# Nanobody designs against a GyrI-like protein

The target is a GyrI-like small molecule binding domain-containing protein from Methanobacterium.

Target sequence: MSIEIGNRVFDGPHLLKDWDPLNFPSIYAILMKPDPKNEPESYQLLYICESSEFSELESGLDHPQYEYWFKEAGFKSNVYIGAHVMPNSTFEDRKLLKNALISMYEPVCNSQSNAP

Starting nanobody, numbered sequentially along the chain: QVQLQESGGGLVQAGGSLRLSCAASGGTFSRYNMGWFRQAPGKEREFVAASESRGGRTYYADSVRGRFTISRDNAKNTVYLEMNSLKPEDTAVYYCAAVPPNFLVIRSASAYDFWGQGTQVTVSS

Predicted structure:
């Protein structure tokens, strides 16, 4: 299954709690469902990052920003992740796409108090 | 805060056409996803159409697909709903709505933060 963000295809969304970090250069999108019972196909974008932020993590729940994602989502099984794999990309390639997507969508957790 | 005002409603014969406008003020219009909803007497408010702020995507309820067209003009801070081949069941109050850009699928009224006051569309047989 896939979702399109910024005219790019992202694999998922997958529940973050059930997702293992990939071993490929990627852009990740963190999402939640604003109304998961009545509107299960509606997503809100919380955070955009490139894959090095998940290096050395055993679980996506170990990400330093997880507490902010959880606060927005309300509960653990409402935090999702999508992945856009970018084989052979450099960090600078991924940073450029990341920044473009952040500018386009203004994800709430990219702009919170400790704006990365 | 964005403020929204609909216009262009009225009485039209079945098979006719109308163009609704929704003017936005008090915010940066180009950053908002925009939607149209409608509510007939005795029914719940239902999704009609939506336009993403960026990327150019549009979404339509099945009941209006092929007959209605949503468009936007960021220079005029306005979103439009062009309604063709109107039917009596399209009779409703039509509402314009806005939500920040980070909402990806925008078919639900519960996703929208800002609402206009509505404009009446009446389609006579």
């Amino acid at each position: 299954m896939s979702i399109e963000i910024g005219n790019r295809v992202f694999d998922g969304p997958h529940l973050l709690k059930d997702w293992d970090p990939l071993n490929f250069p990627s852009i990740y999108a963190i999402l939640m469902k604003p109304d998961p019972k009545n509107e299960p196909e509606s997503y809100q974008l919380l955070y955009i990052c490139e894959s090095s932020e998940f290096s050395e993590l055993e679980s996506g729940l170990d990400h330093p920003q997880y507490e902010y994602w959880f606060k927005e989502a309300g509960f653990k099984s409402n935090v999702y992740i999508g992945a856009h794999v970018m084989p052979n990309s450099t960090f600078e390639d991924r940073k450029l796409l990341k920044n473009a997507l952040i500018s386009m969508y203004e994800p709430v957790c990219n702009s919170q108090s400790n704006a990365p | 805060q964005v403020q929204l005002q609909e216009s262009g409603g009225g009485l039209v014969q079945a098979g006719g056409s109308l163009r609704l406008s929704c003017a936005a003020s008090g915010g940066t219009f180009s950053r908002y996803n925009m939607g149209w909803f409608r509510q007939a007497p005795g029914k719940e408010r239902e999704f009609v159409a939506a336009s993403e702020s960026r990327g150019g995507r549009t979404y339509y309820a099945d009941s209006v697909r092929g007959r209605f067209t949503i468009s936007r003009d960021n220079a005029k801070n306005t979103v439009y709903l062009e309604m063709n081949s109107l039917k009596p069941e399209d009779t409703a109050v039509y509402y314009c709505a806005a939500v920040p850009p980070n909402f990806l699928v925008i078919r639900s009224a519960s996703a929208y933060d800002f609402w206009g006051q509505g404009t009446q569309v009446t389609v006579s047989s």

All structures and mutation effects here come from computational prediction, and none is measured.

## Design 1

What does P101A, in the binder's CDR3, do?

Computed binding goes down. P101 packs against target Y105 and E106, whereas the alanine variant cannot be placed reliably on the target. Alanine may offer too little nonpolar surface here.

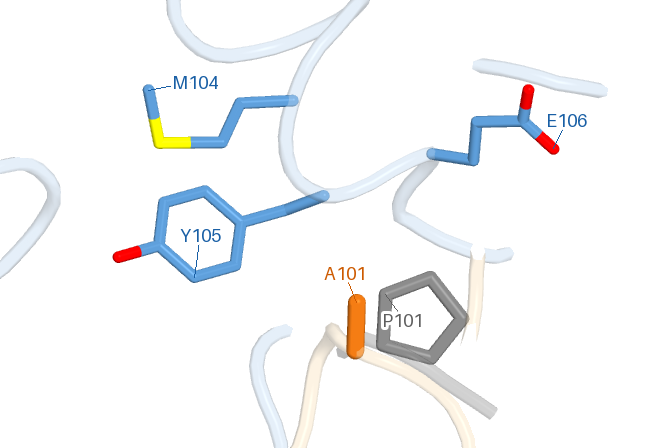
P101A near target M104, Y105 and E106, with the old side chain gray, the new one orange and target residues blue. Throughout, dashed lines are the polar contacts of just the one model drawn; the description keeps to bonds found in a majority of the models.

## Design 2

How does L104G, also in CDR3, compare with the start?

It is predicted to bind worse. L104 rests against target I5, L31, L45 and Y105, and forms a backbone hydrogen bond with target Y43. Glycine yields no dependable complex, probably because it leaves this hydrophobic patch uncovered.

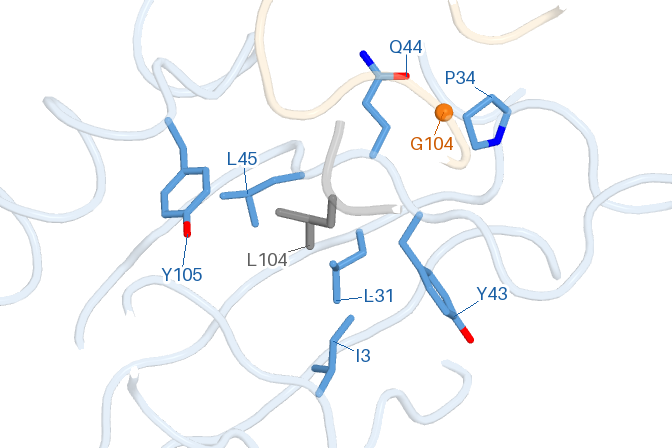
L104G, overlaid on the earlier pose, near target L31, Y43, L45 and Y105.

## Design 3

What happens with L104N?

This design is inferior by the score, and its placement is uncertain. Asparagine is close to leucine in size, but its polar amide likely suits the target's nonpolar patch poorly.

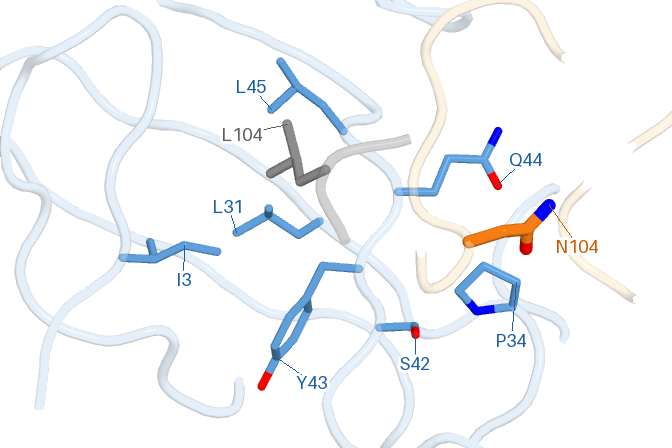
L104N, overlaid on the earlier pose, near target L31, Y43 and L45.

## Design 4

What is the effect of V105D in CDR3?

Computed binding goes up, making this the best design so far. Valine only packs against target S42, while aspartate also hydrogen-bonds to it. That bond may outweigh the like charge of nearby target E39 and the packing lost between binder L104 and target L31, and between binder S108 and target E39.

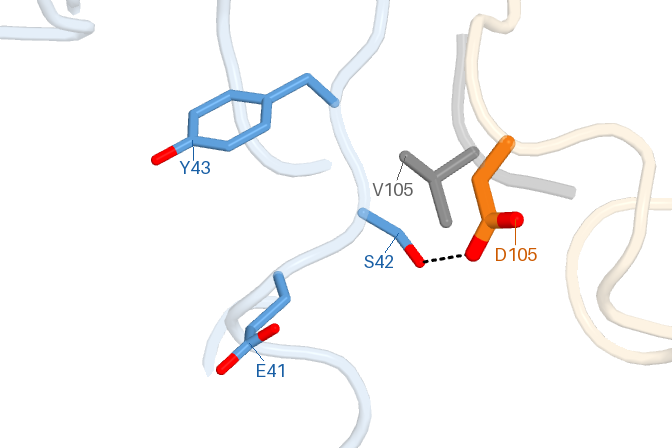
V105D near target E41, S42 and Y43.

## Design 5

With D105 in place, how does S53Y in CDR2 fare?

It is predicted to bind worse. Serine only grazes target M104, while tyrosine hydrogen-bonds to target E106, and binder D105 no longer sits close to target E39. These seemingly helpful changes do not explain the decline.

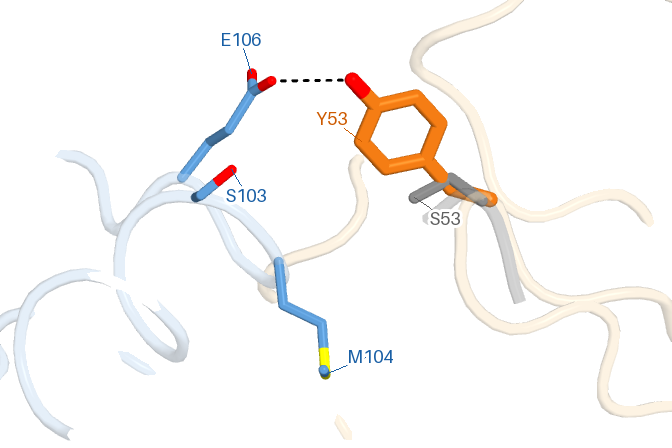
S53Y near target S103, M104 and E106.

## Design 6

What does L104R do to the best design so far?

Computed binding falls sharply. Leucine packs against target I5, Y43, L45 and Y105, but arginine gives no trustworthy arrangement. Burying a long, charged side chain there is probably costly.

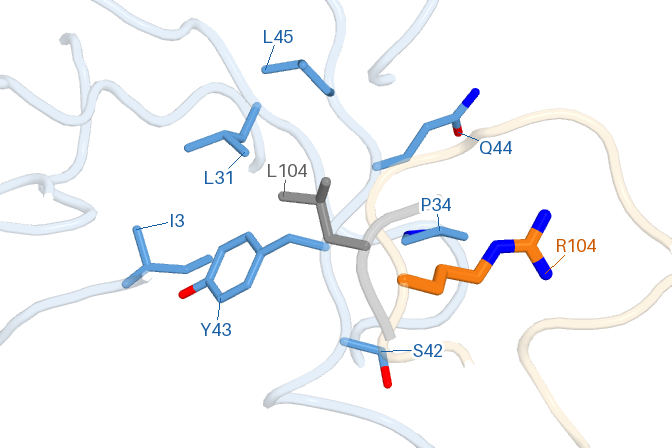
L104R, overlaid on the earlier pose, near target L31, Y43 and L45.

## Design 7

How does P101I compare?

It is superior by the score and is carried forward with D105. Isoleucine keeps proline's packing against target Y105 and E106, although binder N102 loses its backbone hydrogen bond to target Y105. The contacts do not settle the reason, but a larger nonpolar side chain may cover this surface better.

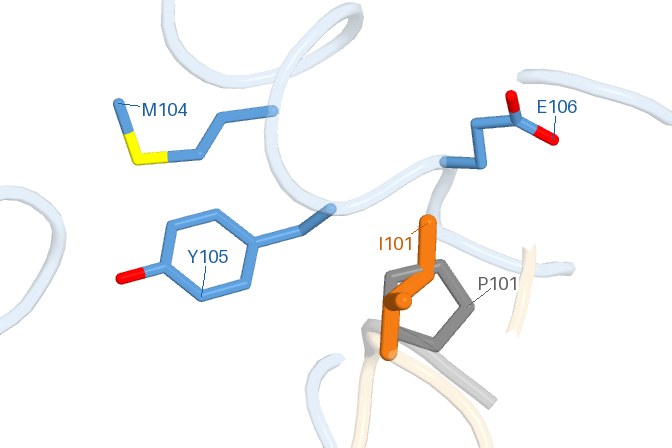
P101I near target M104, Y105 and E106.

## Design 8

What follows from L104I in this background?

Computed binding goes down. Isoleucine keeps the contacts with target I5, Y43 and Y105 and adds target I3, but binder D105 loses its hydrogen bond and packing with target S42. Branching next to the backbone may shift the loop at its neighbor's expense.

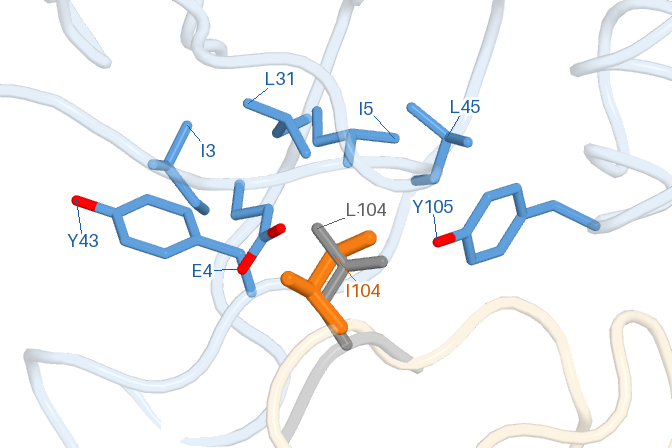
L104I near target I3, I5, Y43 and Y105.

## Design 9

What does F103Y in CDR3 change?

Predicted binding is essentially unchanged, and F103 stays. Both rings lie against target P34 and Q44, so the added hydroxyl appears to contribute little.

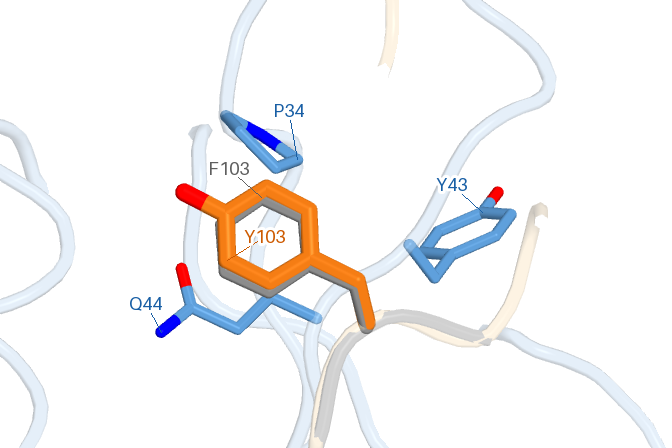
F103Y near target P34, Y43 and Q44.

## Design 10

How does L104V perform?

It is predicted to bind much worse. Valine keeps the packing and backbone bond with target Y43 and touches target I3, but loses target I5 and Y105. Binder D105 also lets go of target S42. Valine seems to combine isoleucine's awkward branching with too short a reach.

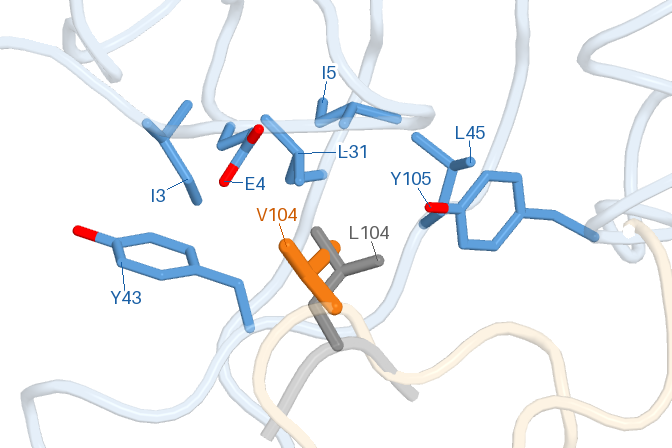
L104V near target I3, I5, Y43 and Y105.

## Design 11

What is the result of D105K?

The design is inferior by the score. Lysine merely brushes target E41 and S42, giving up the hydrogen bond to S42. Binder L104 trades packing on target Y43 for I3, and binder R57 gains contact with target G6. A positive charge near target E39 apparently cannot replace aspartate's short-range bond.

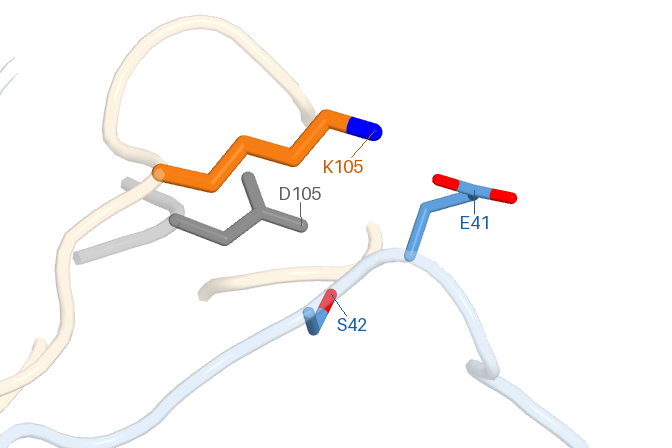
D105K near target E41 and S42.

## Design 12

What does A111L in CDR3 do?

Computed binding rises sharply, and this becomes the best design so far. Alanine has no lasting contact with the target, whereas leucine packs against target P34 and E39, probably extending the buried surface. Binder R54 gains packing on target E106, and binder S108 replaces S110 in packing on target E39.

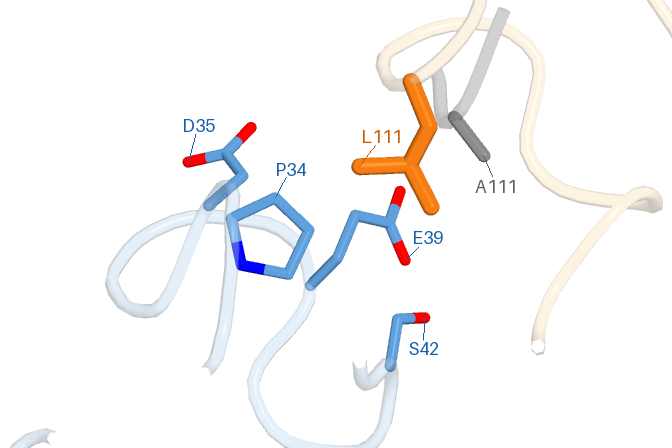
A111L near target P34, D35, E39 and S42.

## Design 13

With L111 included, how does R31W in CDR1 fare?

It is predicted to bind worse. Arginine packs against target E106 and forms a salt bridge with it, while tryptophan holds no stable contact. Losing the charge pair is the likely cause.

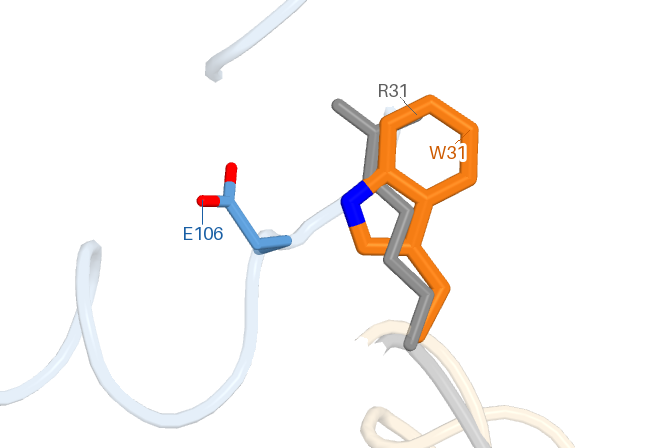
R31W near target E106.

## Design 14

What happens with D105L?

This design is far inferior by the score. Leucine cannot hydrogen-bond through its side chain and only skims target E41 and S42. Binder L111 gains packing on target S42, but binder L104 loses packing on target Y43, and binder R57 loses its hydrogen bond to target N7. The position seems to favor a short polar group over nonpolar bulk.

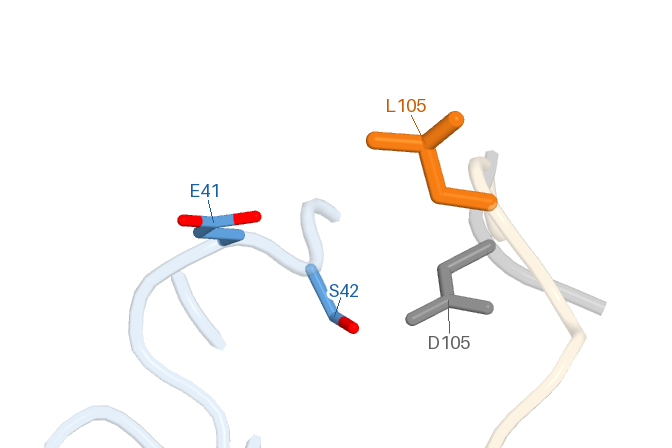
D105L near target E41 and S42.

## Design 15

How does D105Q compare?

Computed binding goes down. Glutamine leaves target S42 and packs against target I3, as binder L104 now does too. Binder N102 swaps a hydrogen bond to the backbone of target L45 for bonds to target Q44 and the E106 backbone, while binder R57 loses target N7. Polarity alone seems insufficient, and glutamine may be too long to engage S42.

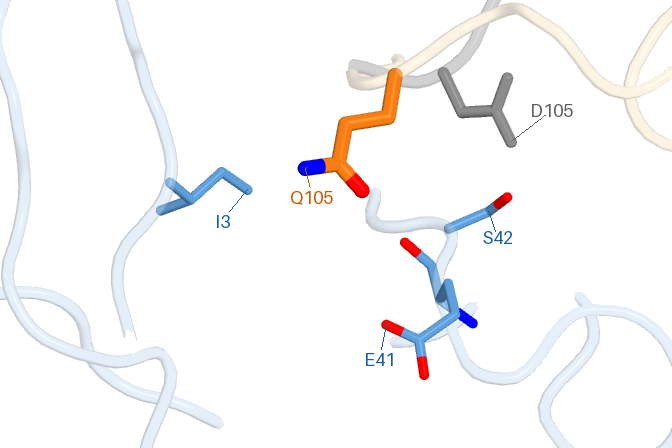
D105Q near target I3, E41 and S42.

## Design 16

What is the effect of G55P in CDR2?

The variant is predicted to bind worse. Both residues make only glancing contact with target M104, so the contacts offer no explanation. Proline may restrict a backbone shape that glycine allows.

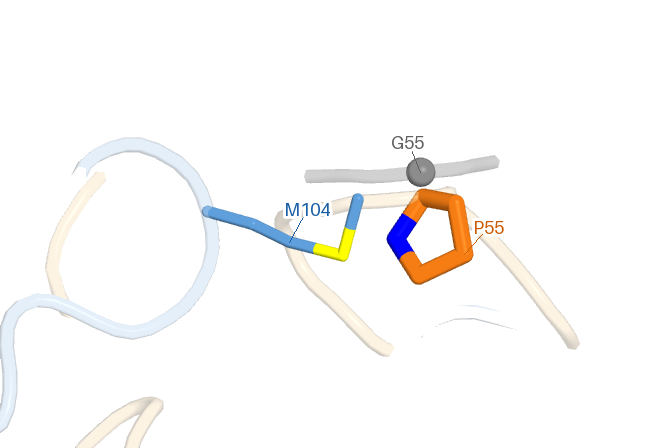
G55P near target M104.

## Design 17

What does I101E do?

Computed binding drops steeply. Isoleucine's packing against target Y105 and E106 gives way to a complex that cannot be modelled with confidence. Glutamate probably both weakens the nonpolar contact and repels target E106.

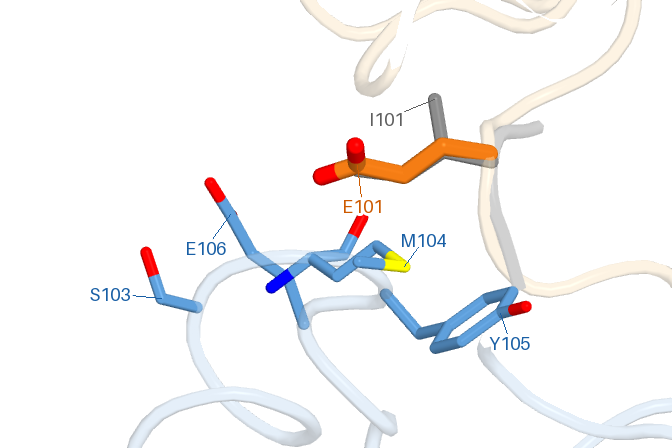
I101E, overlaid on the earlier pose, near target M104, Y105 and E106.

## The best design and what the target favors

Design 12 is the best overall. It carries P101I, V105D and A111L, has a confidently modelled interface, and is predicted to bind far better than the start.

Its sequence: QVQLQESGGGLVQAGGSLRLSCAASGGTFSRYNMGWFRQAPGKEREFVAASESRGGRTYYADSVRGRFTISRDNAKNTVYLEMNSLKPEDTAVYYCAAVPINFLDIRSASLYDFWGQGTQVTVSS

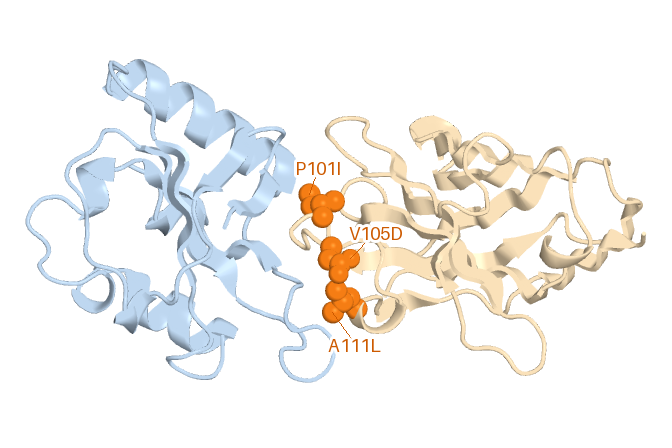
The whole final complex, with the target pale blue, the binder pale orange and the side chains that differ from the start as orange spheres.

The predictions favor a CDR3 that hydrogen-bonds through the backbone of N102 and L104 to target L45 and Y43. Leucine is preferred at binder position 104, against target I5, Y43 and Y105. Position 101 favors a sizeable nonpolar side chain such as isoleucine over target Y105 and E106, and position 111 favors leucine against target P34 and E39. Either phenylalanine or tyrosine serves at 103, while aspartate does best at 105, bonding to target S42.

Outside CDR3, the predictions favor keeping binder R31 paired with target E106. Binder R54 and R57 also form modelled salt bridges, with target E106 and E4 respectively, though neither is tested by mutation.

The changes to avoid, by these predictions, are alanine or glutamate at binder position 101; glycine, polar, charged or beta-branched residues at 104; valine or longer side chains at 105; and tryptophan at 31, tyrosine at 53 or proline at 55.